# Fitting an antibody to a DUF3467 protein

How can an antibody cover a surface where oily side chains, exposed backbone and charges of both signs lie close together? Burying a hydrophobic patch is favorable, but each polar group buried with it needs a partner to replace water. A site on a DUF3467 domain-containing protein from a Chloroflexota bacterium poses this problem. Every structure and outcome here is computed, and no binding has been measured.

Target: MEADPELITIVEGPPPEFRTVNDEWMYSLLDSARPFFISLCQVRSLKGQILMERCQRTWHAQRSIHLDFPTMSGLRKQLEIVAAKYEALPEGDLLNLWVRHQPQDIQDNMPRRADEDEA

Starting antibody Fv: VH: QVQLVQSGAEVKKPGASVKVSCKASGYTGTNYEVSWVRQAPGQGIEWMGWILLYNGRTNYAQKVQGRVTMTTDRSTSTAYMDLRSLRSDDTAVYYCARDNQPENTISGFFDAMAVWGQGTTVTVSS VL: DVVMTQSPLSLPVTLGQPASISCRSSQSLLDRFGYIDLNWFQQRPGQSPRRLIYKVSSRDSGVPDRFSGSGSGTDFTLKISRVEAEDVGFYYCMQMLNLRGTFGGGTKVEIK

Here is the predicted structure of the unmutated complex.
Amino acid sequence: MEADPELITIVEGPPPEFRTVNDEWMYSLLDSARPFFISLCQVRSLKGQILMERCQRTWHAQRSIHLDFPTMSGLRKQLEIVAAKYEALPEGDLLNLWVRHQPQDIQDNMPRRADEDEA
Amino acid sequence: QVQLVQSGAEVKKPGASVKVSCKASGYTGTNYEVSWVRQAPGQGIEWMGWILLYNGRTNYAQKVQGRVTMTTDRSTSTAYMDLRSLRSDDTAVYYCARDNQPENTISGFFDAMAVWGQGTTVTVSS
Amino acid sequence: DVVMTQSPLSLPVTLGQPASISCRSSQSLLDRFGYIDLNWFQQRPGQSPRRLIYKVSSRDSGVPDRFSGSGSGTDFTLKISRVEAEDVGFYYCMQMLNLRGTFGGGTKVEIK
């Protein structure tokens, strides 16, 4: 019986948008015994370095940490964070979070295609 | 519940320096930013800058750039604002303020100045 | 630096009546990430400032629902639906575009 996962919770701001990692090496994960996808979301956070370091401490303790986020419908989901990187930018700081998921897990949080916006 | 307690009033001569402290109590985290503002008598509020408690990264208002240094002491949960080369127009009440966002959360907005100190009166006179 | 212009500078109001304070920025406050960091502060006589509204329209905990914020781009408004005696004081807008803050000049709300 595992303990509940650690969480990083998006409490305000728009639902995050995810972009699936398409690098060629990732296709090997789809051929594994338990295939999955990895997707990136980027959120603005002045505390992003603290959150990145918390991820690192959690992983070093052999525990998982999950992103708790809203979907476009308002329901909340949790996905495992597998990588995190913080960037200090003059116009606003950025926290990059890579999550492990199945395709349906982020369908409500995908960026819209350009042709969908032309109506 | 976080509370911010600032150091006491100061009287200084032109050309001197002042160092104002801002200590957080009732909360054990040191992961928040602290903003500093000031308010001259009968005037509005002027933003001076902020400091991140955990790493000391700063951002200063242009008007005070070069004369201000903001620092932190993580072991005491205290932020400091040091203003040098004081002039009579630096006479003001100085406030610290900080966010109240839990460490394990993300707000996409810059959640500054949710909690305020009581203010420190600095008087610069000859 | 972004200049924030408030109007009116003085706002005498009758108890129980609405009040409206305008804040205008010298440039759009919409940042490259899609956020607007526009806040409203209240300072009662003799007290430290208190944040009322953040991110344009969100009330802080404990702020009465008679306070509301709205706006976009360069034009922002704080409304008090029914002014009470405790609402006397100064009100300031403040922006944090590109992590650099500026305050508006303030609006004095007083009971006439």
């Amino acid at each position: 019986m595992e303990a509940d996962p650690e969480l990083i919770t998006i409490v305000e701001g728009p639902p995050p948008e995810f972009r699936t990692v398409n690098d060629e090496w990732m296709y090997s994960l789809l051929d594994s015994a338990r295939p999955f996808f990895i997707s990136l979301c980027q959120v603005r956070s002045l505390k992003g370095q603290i959150l990145m370091e918390r991820c690192q401490r959690t992983w070093h303790a052999q525990r998982s940490i999950h992103l708790d986020f809203p979907t476009m419908s308002g329901l909340r989901k949790q996905l495992e964070i597998v990588a995190a990187k913080y960037e200090a930018l003059p116009e606003g700081d950025l926290l990059n979070l890579w999550v492990r998921h199945q395709p349906q897990d982020i369908q409500d949080n995908m960026p819209r295609r350009a042709d969908e916006d032309e109506a | 519940q976080v509370q911010l307690v600032q150091s006491g009033a100061e009287v200084k001569k032109p050309g001197a320096s002042v160092k104002v402290s801002c200590k957080a109590s009732g909360y054990t985290g040191t992961n928040y930013e602290v903003s500093w503002v000031r308010q001259a008598p009968g005037q509005g509020i002027e933003w001076m800058g902020w400091i991140l408690l955990y790493n000391g990264r700063t951002n200063y208002a242009q008007k005070v750039q070069g004369r201000v240094t903001m620092t932190t002491d993580r072991s005491t949960s205290t932020a400091y604002m040091d203003l040098r080369s004081l002039r009579s127009d630096d006479t003001a009440v100085y406030y610290c303020a900080r966010d109240n966002q839990p460490e394990n959360t993300i707000s996409g907005f810059f959640d500054a100045m949710a909690v305020w100190g009581q203010g420190t009166t600095v008087t610069v006179s000859s | 630096d972004v200049v924030m212009t408030q109007s009116p500078l003085s706002l005498p109001v009758t108890l129980g009546q609405p009040a409206s304070i305008s804040c205008r920025s010298s440039q759009s406050l919409l940042d490259r990430f899609g956020y607007i960091d526009l806040n409203w502060f209240q300072q009662r006589p003799g007290q430290s400032p208190r944040r009322l509204i953040y991110k344009v329209s969100s009330r802080d905990s404990g702020v009465p629902d008679r306070f509301s914020g709205s706006g976009s781009g360069t034009d922002f408004t704080l409304k008090i639906s029914r002014v009470e005696a405790e609402d006397v004081g100064f009100y300031y807008c403040m922006q944090m575009l590109n992590l650099r803050g500026t305050f508006g000049g303030g609006t004095k709300v007083e009971i006439k």

Numbering runs sequentially along each chain. Antibody residues are marked heavy or light; all others belong to the target.

## CDR-H3 and the neighboring heavy loops

What happens when heavy Q101K puts a positive charge in CDR-H3?

Prediction: The variant scores above the starting design. Heavy Gln101 makes a backbone hydrogen bond to Lys47, whereas the lysine forms a salt bridge with Glu12. That pairing seems to outweigh the hydrogen bonds to Glu12 lost by heavy Ser107 and heavy Gly108. The change is kept.

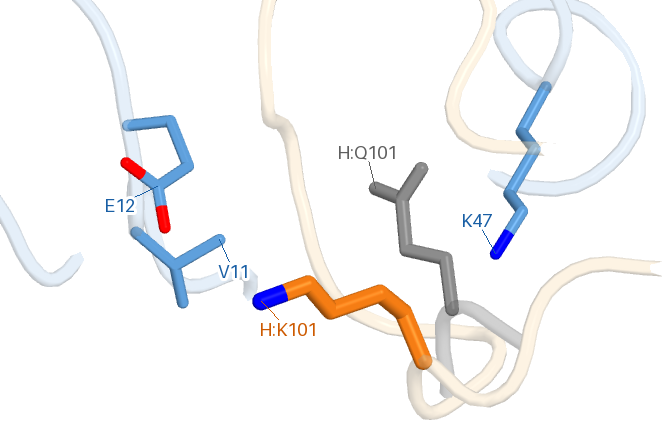
Heavy Q101K near Val11, Glu12 and Lys47, with the old side chain gray, the new one orange and target residues blue. These views use one predicted model apiece and draw its polar contacts as dashes; the text goes by what most predictions agree on, which may be fewer bonds.

How does heavy R57G in CDR-H2 fare alongside heavy S107D in CDR-H3?

Prediction: The pair scores far below the best design so far. Heavy Arg57 hydrogen-bonds to Tyr86 and forms a salt bridge with Asp93; glycine does neither. Heavy Ser107 rests against Glu12, while the aspartate only grazes it and brings a like charge. Either change could be responsible.

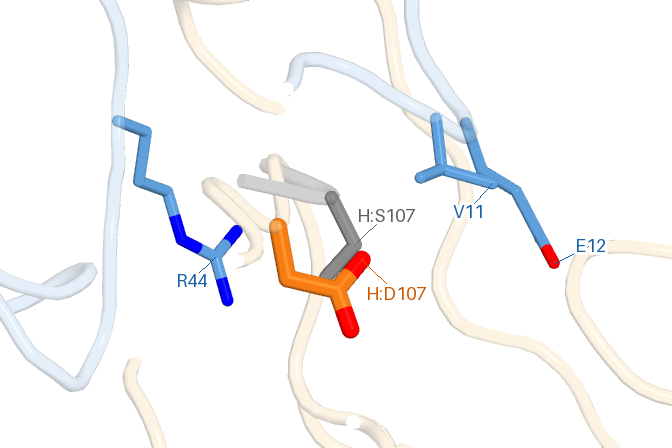
Heavy S107D with target Val11, Glu12 and Arg44.

What about heavy E33D in CDR-H1 with heavy K101R, both preserving charge?

Prediction: This variant scores below the best design so far. Heavy Arg101 retains the Glu12 salt bridge and adds a backbone hydrogen bond to Lys47. The shorter heavy Asp33 hardly reaches Leu46, which the glutamate packs against. Lost packing is a plausible cause, though neither change is tested alone.

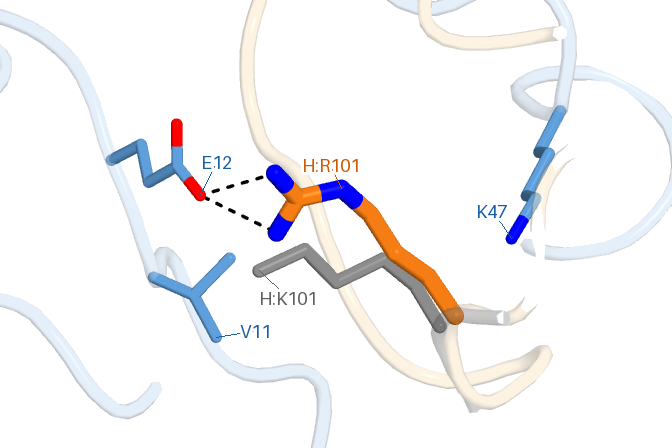
Heavy K101R with target Val11, Glu12 and Lys47.

What follows when heavy N31I makes a CDR-H1 position hydrophobic?

Prediction: It scores about level with the best design so far and is not kept. Heavy Asn31 only brushes Ile50, and isoleucine finds no lasting partner. Elsewhere, Lys47 trades its salt bridge with heavy Asp99 for hydrogen bonds with heavy Thr105, perhaps an even exchange.

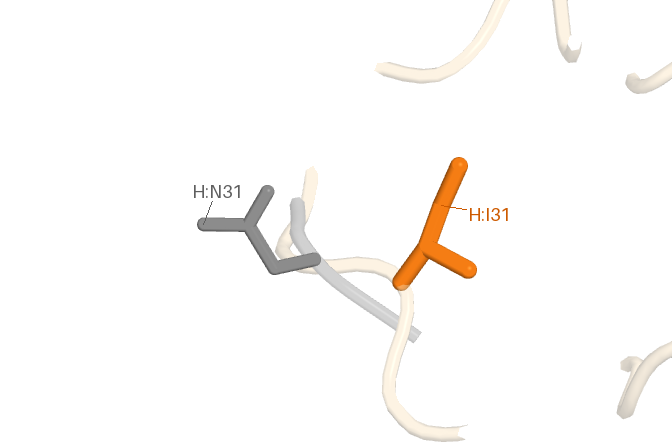
Heavy N31I, with no target residue near enough to draw.

What if heavy K101G removes that position's side chain?

Prediction: Glycine scores below the best design so far. The backbone hydrogen bond to Lys47 returns, but the Glu12 salt bridge disappears. Since lysine also outranks glutamine, its charge probably helps here.

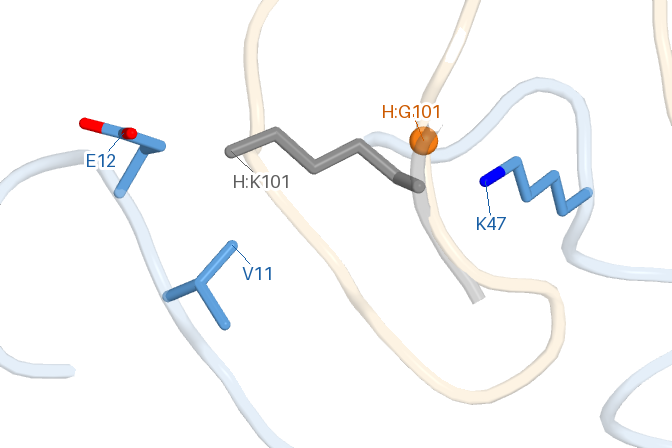
Heavy K101G with target Val11, Glu12 and Lys47.

How does heavy R57A combine with heavy N104Q, a longer amide in CDR-H3?

Prediction: Together they score far below the best design so far. The variant cannot be placed reliably on the target, so its contacts are unknown. At risk are the arginine's bonds, along with heavy Asn104's packing against Arg54 and its hydrogen bonds to the backbone of Leu7 and Thr9.

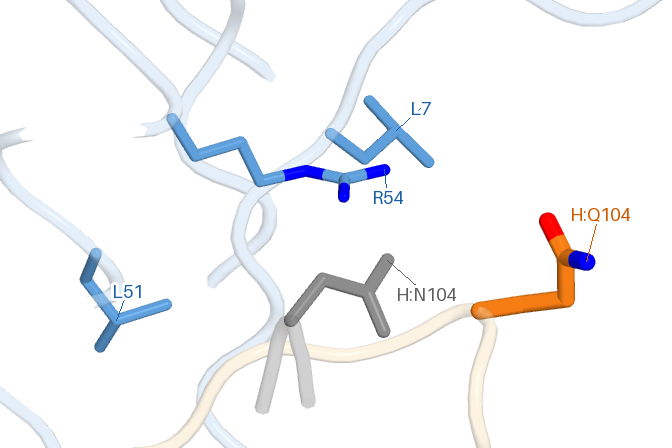
Heavy N104Q, overlaid on the earlier design's pose, with target Leu7, Leu51 and Arg54.

What does heavy R57L do by itself?

Prediction: It scores far below the best design so far. Leucine offers bulk but no charge for Asp93 and no side-chain hydrogen bond for Tyr86, and it holds no stable contact. This isolates the arginine, suggesting that its loss also hurts the glycine and alanine variants.

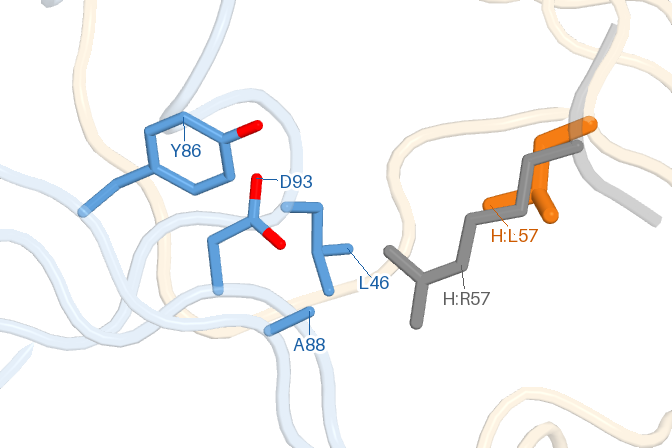
Heavy R57L with target Leu46, Tyr86, Ala88 and Asp93.

## Around the target's Glu12–Pro14 loop

What happens when light Y35H in CDR-L1 accompanies heavy K101G?

Prediction: The combination scores far below the best design so far. Like the tyrosine, light His35 lies against Gly13 and Pro14. However, Glu12 loses both its salt bridge with heavy Lys101 and its contacts with light Tyr54. The drop exceeds that of heavy K101G alone, so histidine probably adds a cost.

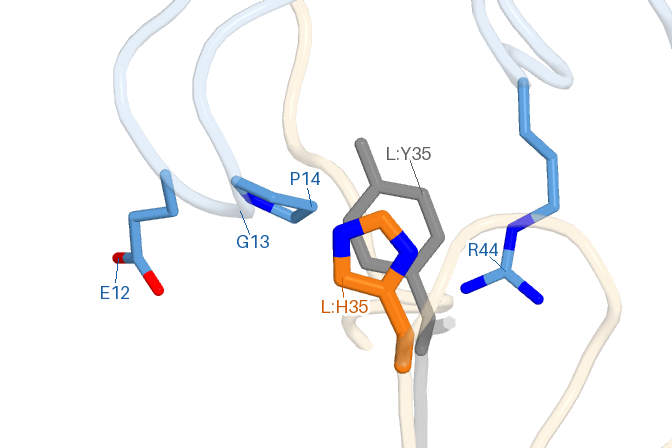
Light Y35H with target Glu12, Gly13, Pro14 and Arg44.

Where does heavy N55T in CDR-H2 land when paired with heavy G108Q in CDR-H3?

Prediction: This variant scores above the best design so far, and both changes carry forward. Heavy Thr55 gives up the asparagine's hydrogen bond to Gln49. Whereas heavy Gly108 merely skims Arg44, the glutamine packs against Glu12, Gly13 and Val43, hydrogen-bonds to the backbone of Pro14, and uses its own backbone to bond with Glu12 and Arg44. Filling this space with a polar side chain may explain the gain, but the two changes are not separated.

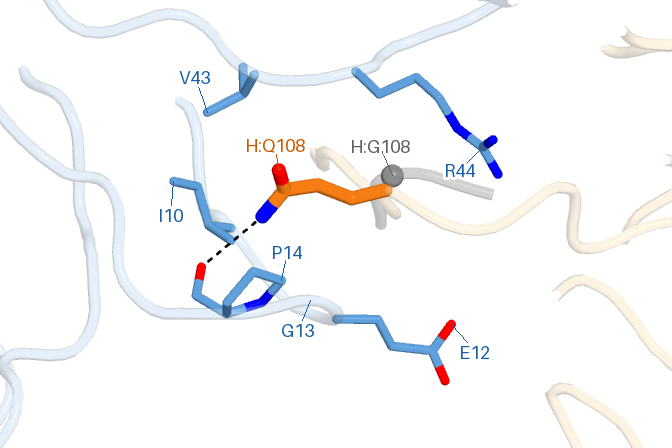
Heavy G108Q with target Glu12, Gly13, Pro14, Val43 and Arg44.

What comes of heavy N31D together with heavy Q108P?

Prediction: The result scores below the best design so far. Proline still meets Glu12 and Gly13 but, lacking a backbone NH and a side-chain amide, loses the hydrogen bonds to Glu12 and Pro14. Heavy Asn31 by now contacts Lys47 and Ile50, and aspartate keeps only Ile50. Light Asp37 also loses its salt bridge with Arg44, so several losses may contribute.

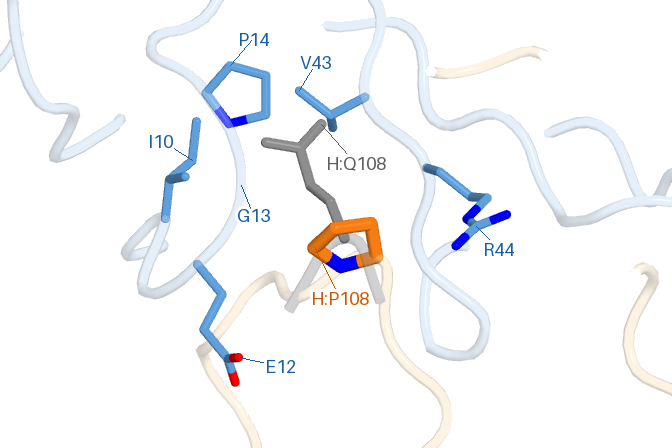
Heavy Q108P with target Glu12, Gly13, Pro14 and Arg44.

How do two larger side chains, heavy N31R and heavy S107L, fare?

Prediction: They score far below the best design so far. Heavy Arg31 loses the asparagine's hold on Lys47 and Ile50. Heavy Leu107 packs against Val11 and Glu12 in place of serine's hydrogen bond to Glu12, and the heavy Lys101 salt bridge also goes. Covering a carboxylate while removing its partners may be part of the cost.

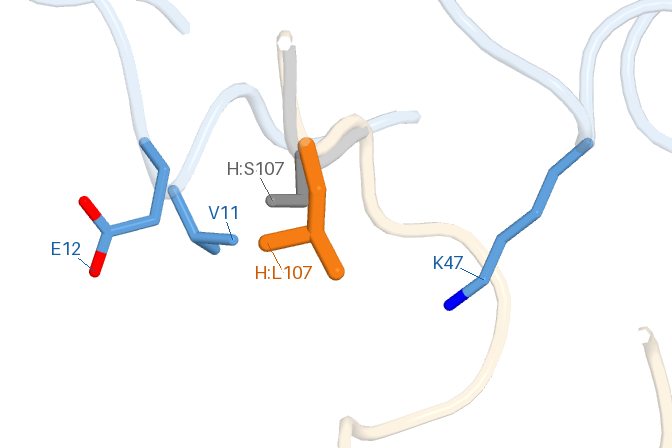
Heavy S107L with target Val11, Glu12 and Lys47.

## CDR-H1 and the target's helix and strands

What if heavy N31D and heavy Y32K place opposite charges side by side?

Prediction: The pair scores above the best design so far, and both are kept. Heavy Asp31 has a backbone hydrogen bond to Lys47 but lacks the asparagine's packing. Heavy Tyr32 scarcely meets Lys47, and its replacement puts a like charge nearby. These contacts do not explain the gain. It may be indirect, as heavy Glu33 now packs against Leu46 and Lys47, and heavy Asp111 no longer sits close to the similarly charged Glu12.

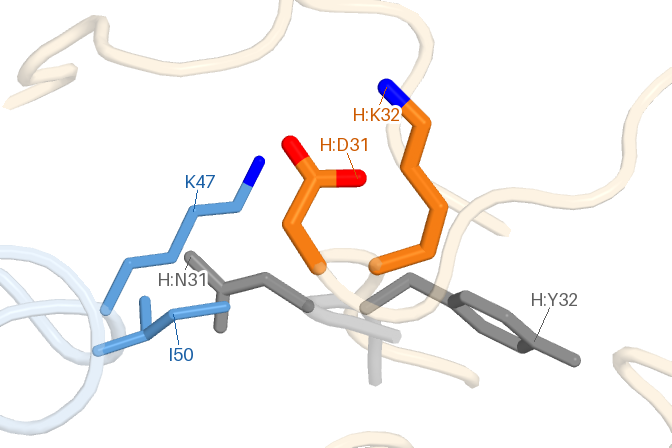
Heavy N31D and heavy Y32K with target Lys47 and Ile50.

What is the effect of heavy T30Y in CDR-H1 with heavy I106L in CDR-H3?

Prediction: This variant scores far below the best design so far. Heavy Thr30 grazes Ile50, and tyrosine makes no persistent contact. Heavy Leu106 keeps isoleucine's hydrophobic neighbors but loses its backbone bond with Glu12, while heavy Asn104 loses hydrogen bonds to Thr9 and Arg54. Different branching may disturb the pairing with the target's strand, although the tyrosine could also contribute.

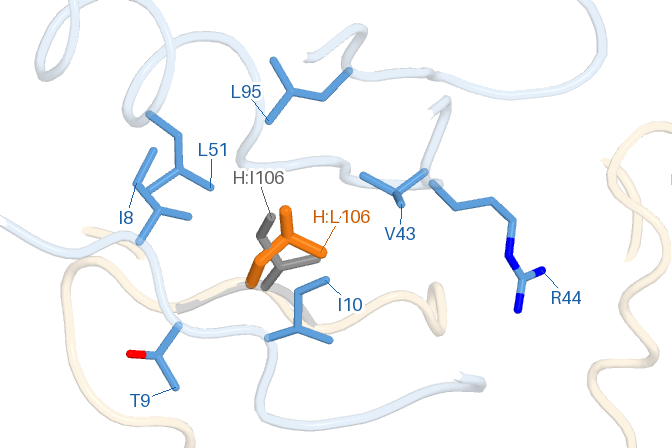
Heavy I106L with target Ile8, Thr9, Ile10, Val43 and Leu51.

What happens when heavy D31Y adds a ring to CDR-H1 and heavy Y54L removes one from CDR-H2?

Prediction: The exchange scores far below the best design so far. Both new residues touch Ile50, but heavy Asp31's bond to Lys47 is gone, as are heavy Tyr54's packing and hydrogen bond with Glu53. Heavy Glu33 loses its packing too. Hydrophobic contact alone seems a poor substitute along this partly charged helix.

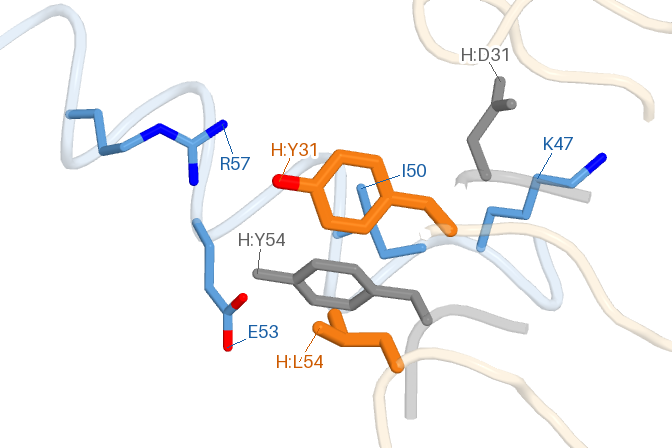
Heavy Y54L and heavy D31Y with target Lys47, Ile50, Glu53 and Arg57.

## The whole interface

The best design overall carries heavy N31D, Y32K, N55T, Q101K and G108Q. It scores far above the start, with a confidently predicted interface.

Final design: VH: QVQLVQSGAEVKKPGASVKVSCKASGYTGTDKEVSWVRQAPGQGIEWMGWILLYTGRTNYAQKVQGRVTMTTDRSTSTAYMDLRSLRSDDTAVYYCARDNKPENTISQFFDAMAVWGQGTTVTVSS VL: DVVMTQSPLSLPVTLGQPASISCRSSQSLLDRFGYIDLNWFQQRPGQSPRRLIYKVSSRDSGVPDRFSGSGSGTDFTLKISRVEAEDVGFYYCMQMLNLRGTFGGGTKVEIK

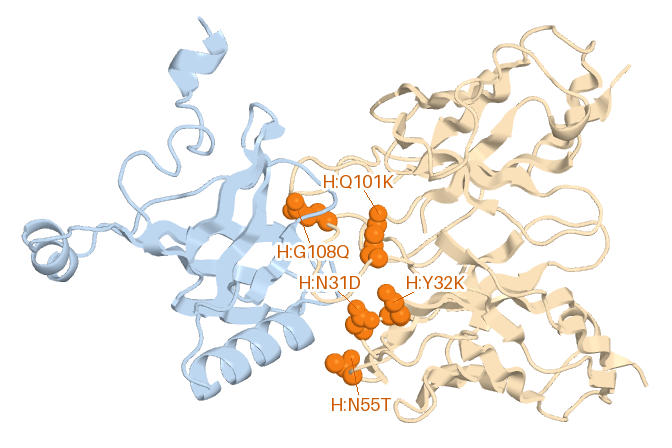
The final complex, with the target pale blue, the antibody pale orange and changed side chains as orange spheres.

The predictions favor a CDR-H3 that pairs with the target's backbone from Thr9 to Glu12 and seats heavy Ile106 among Ile8, Ile10, Val43 and Leu51. Heavy Trp50, heavy Leu52 and heavy Phe110 cover Leu46, while light Asp31 and light Arg32 match the charges of Arg44 and Glu91.

Single changes most clearly support heavy Arg57 facing Tyr86 and Asp93, and heavy Lys101 facing Glu12. Paired changes suggest an amide at heavy 108, a small hydroxyl at heavy 107, tyrosines at heavy 54 and light 35, and heavy Asp31 together with heavy Lys32. The predictions disfavor replacing heavy Arg57 with a small or oily residue, stripping Glu12 of polar partners, and treating similar side chains as interchangeable.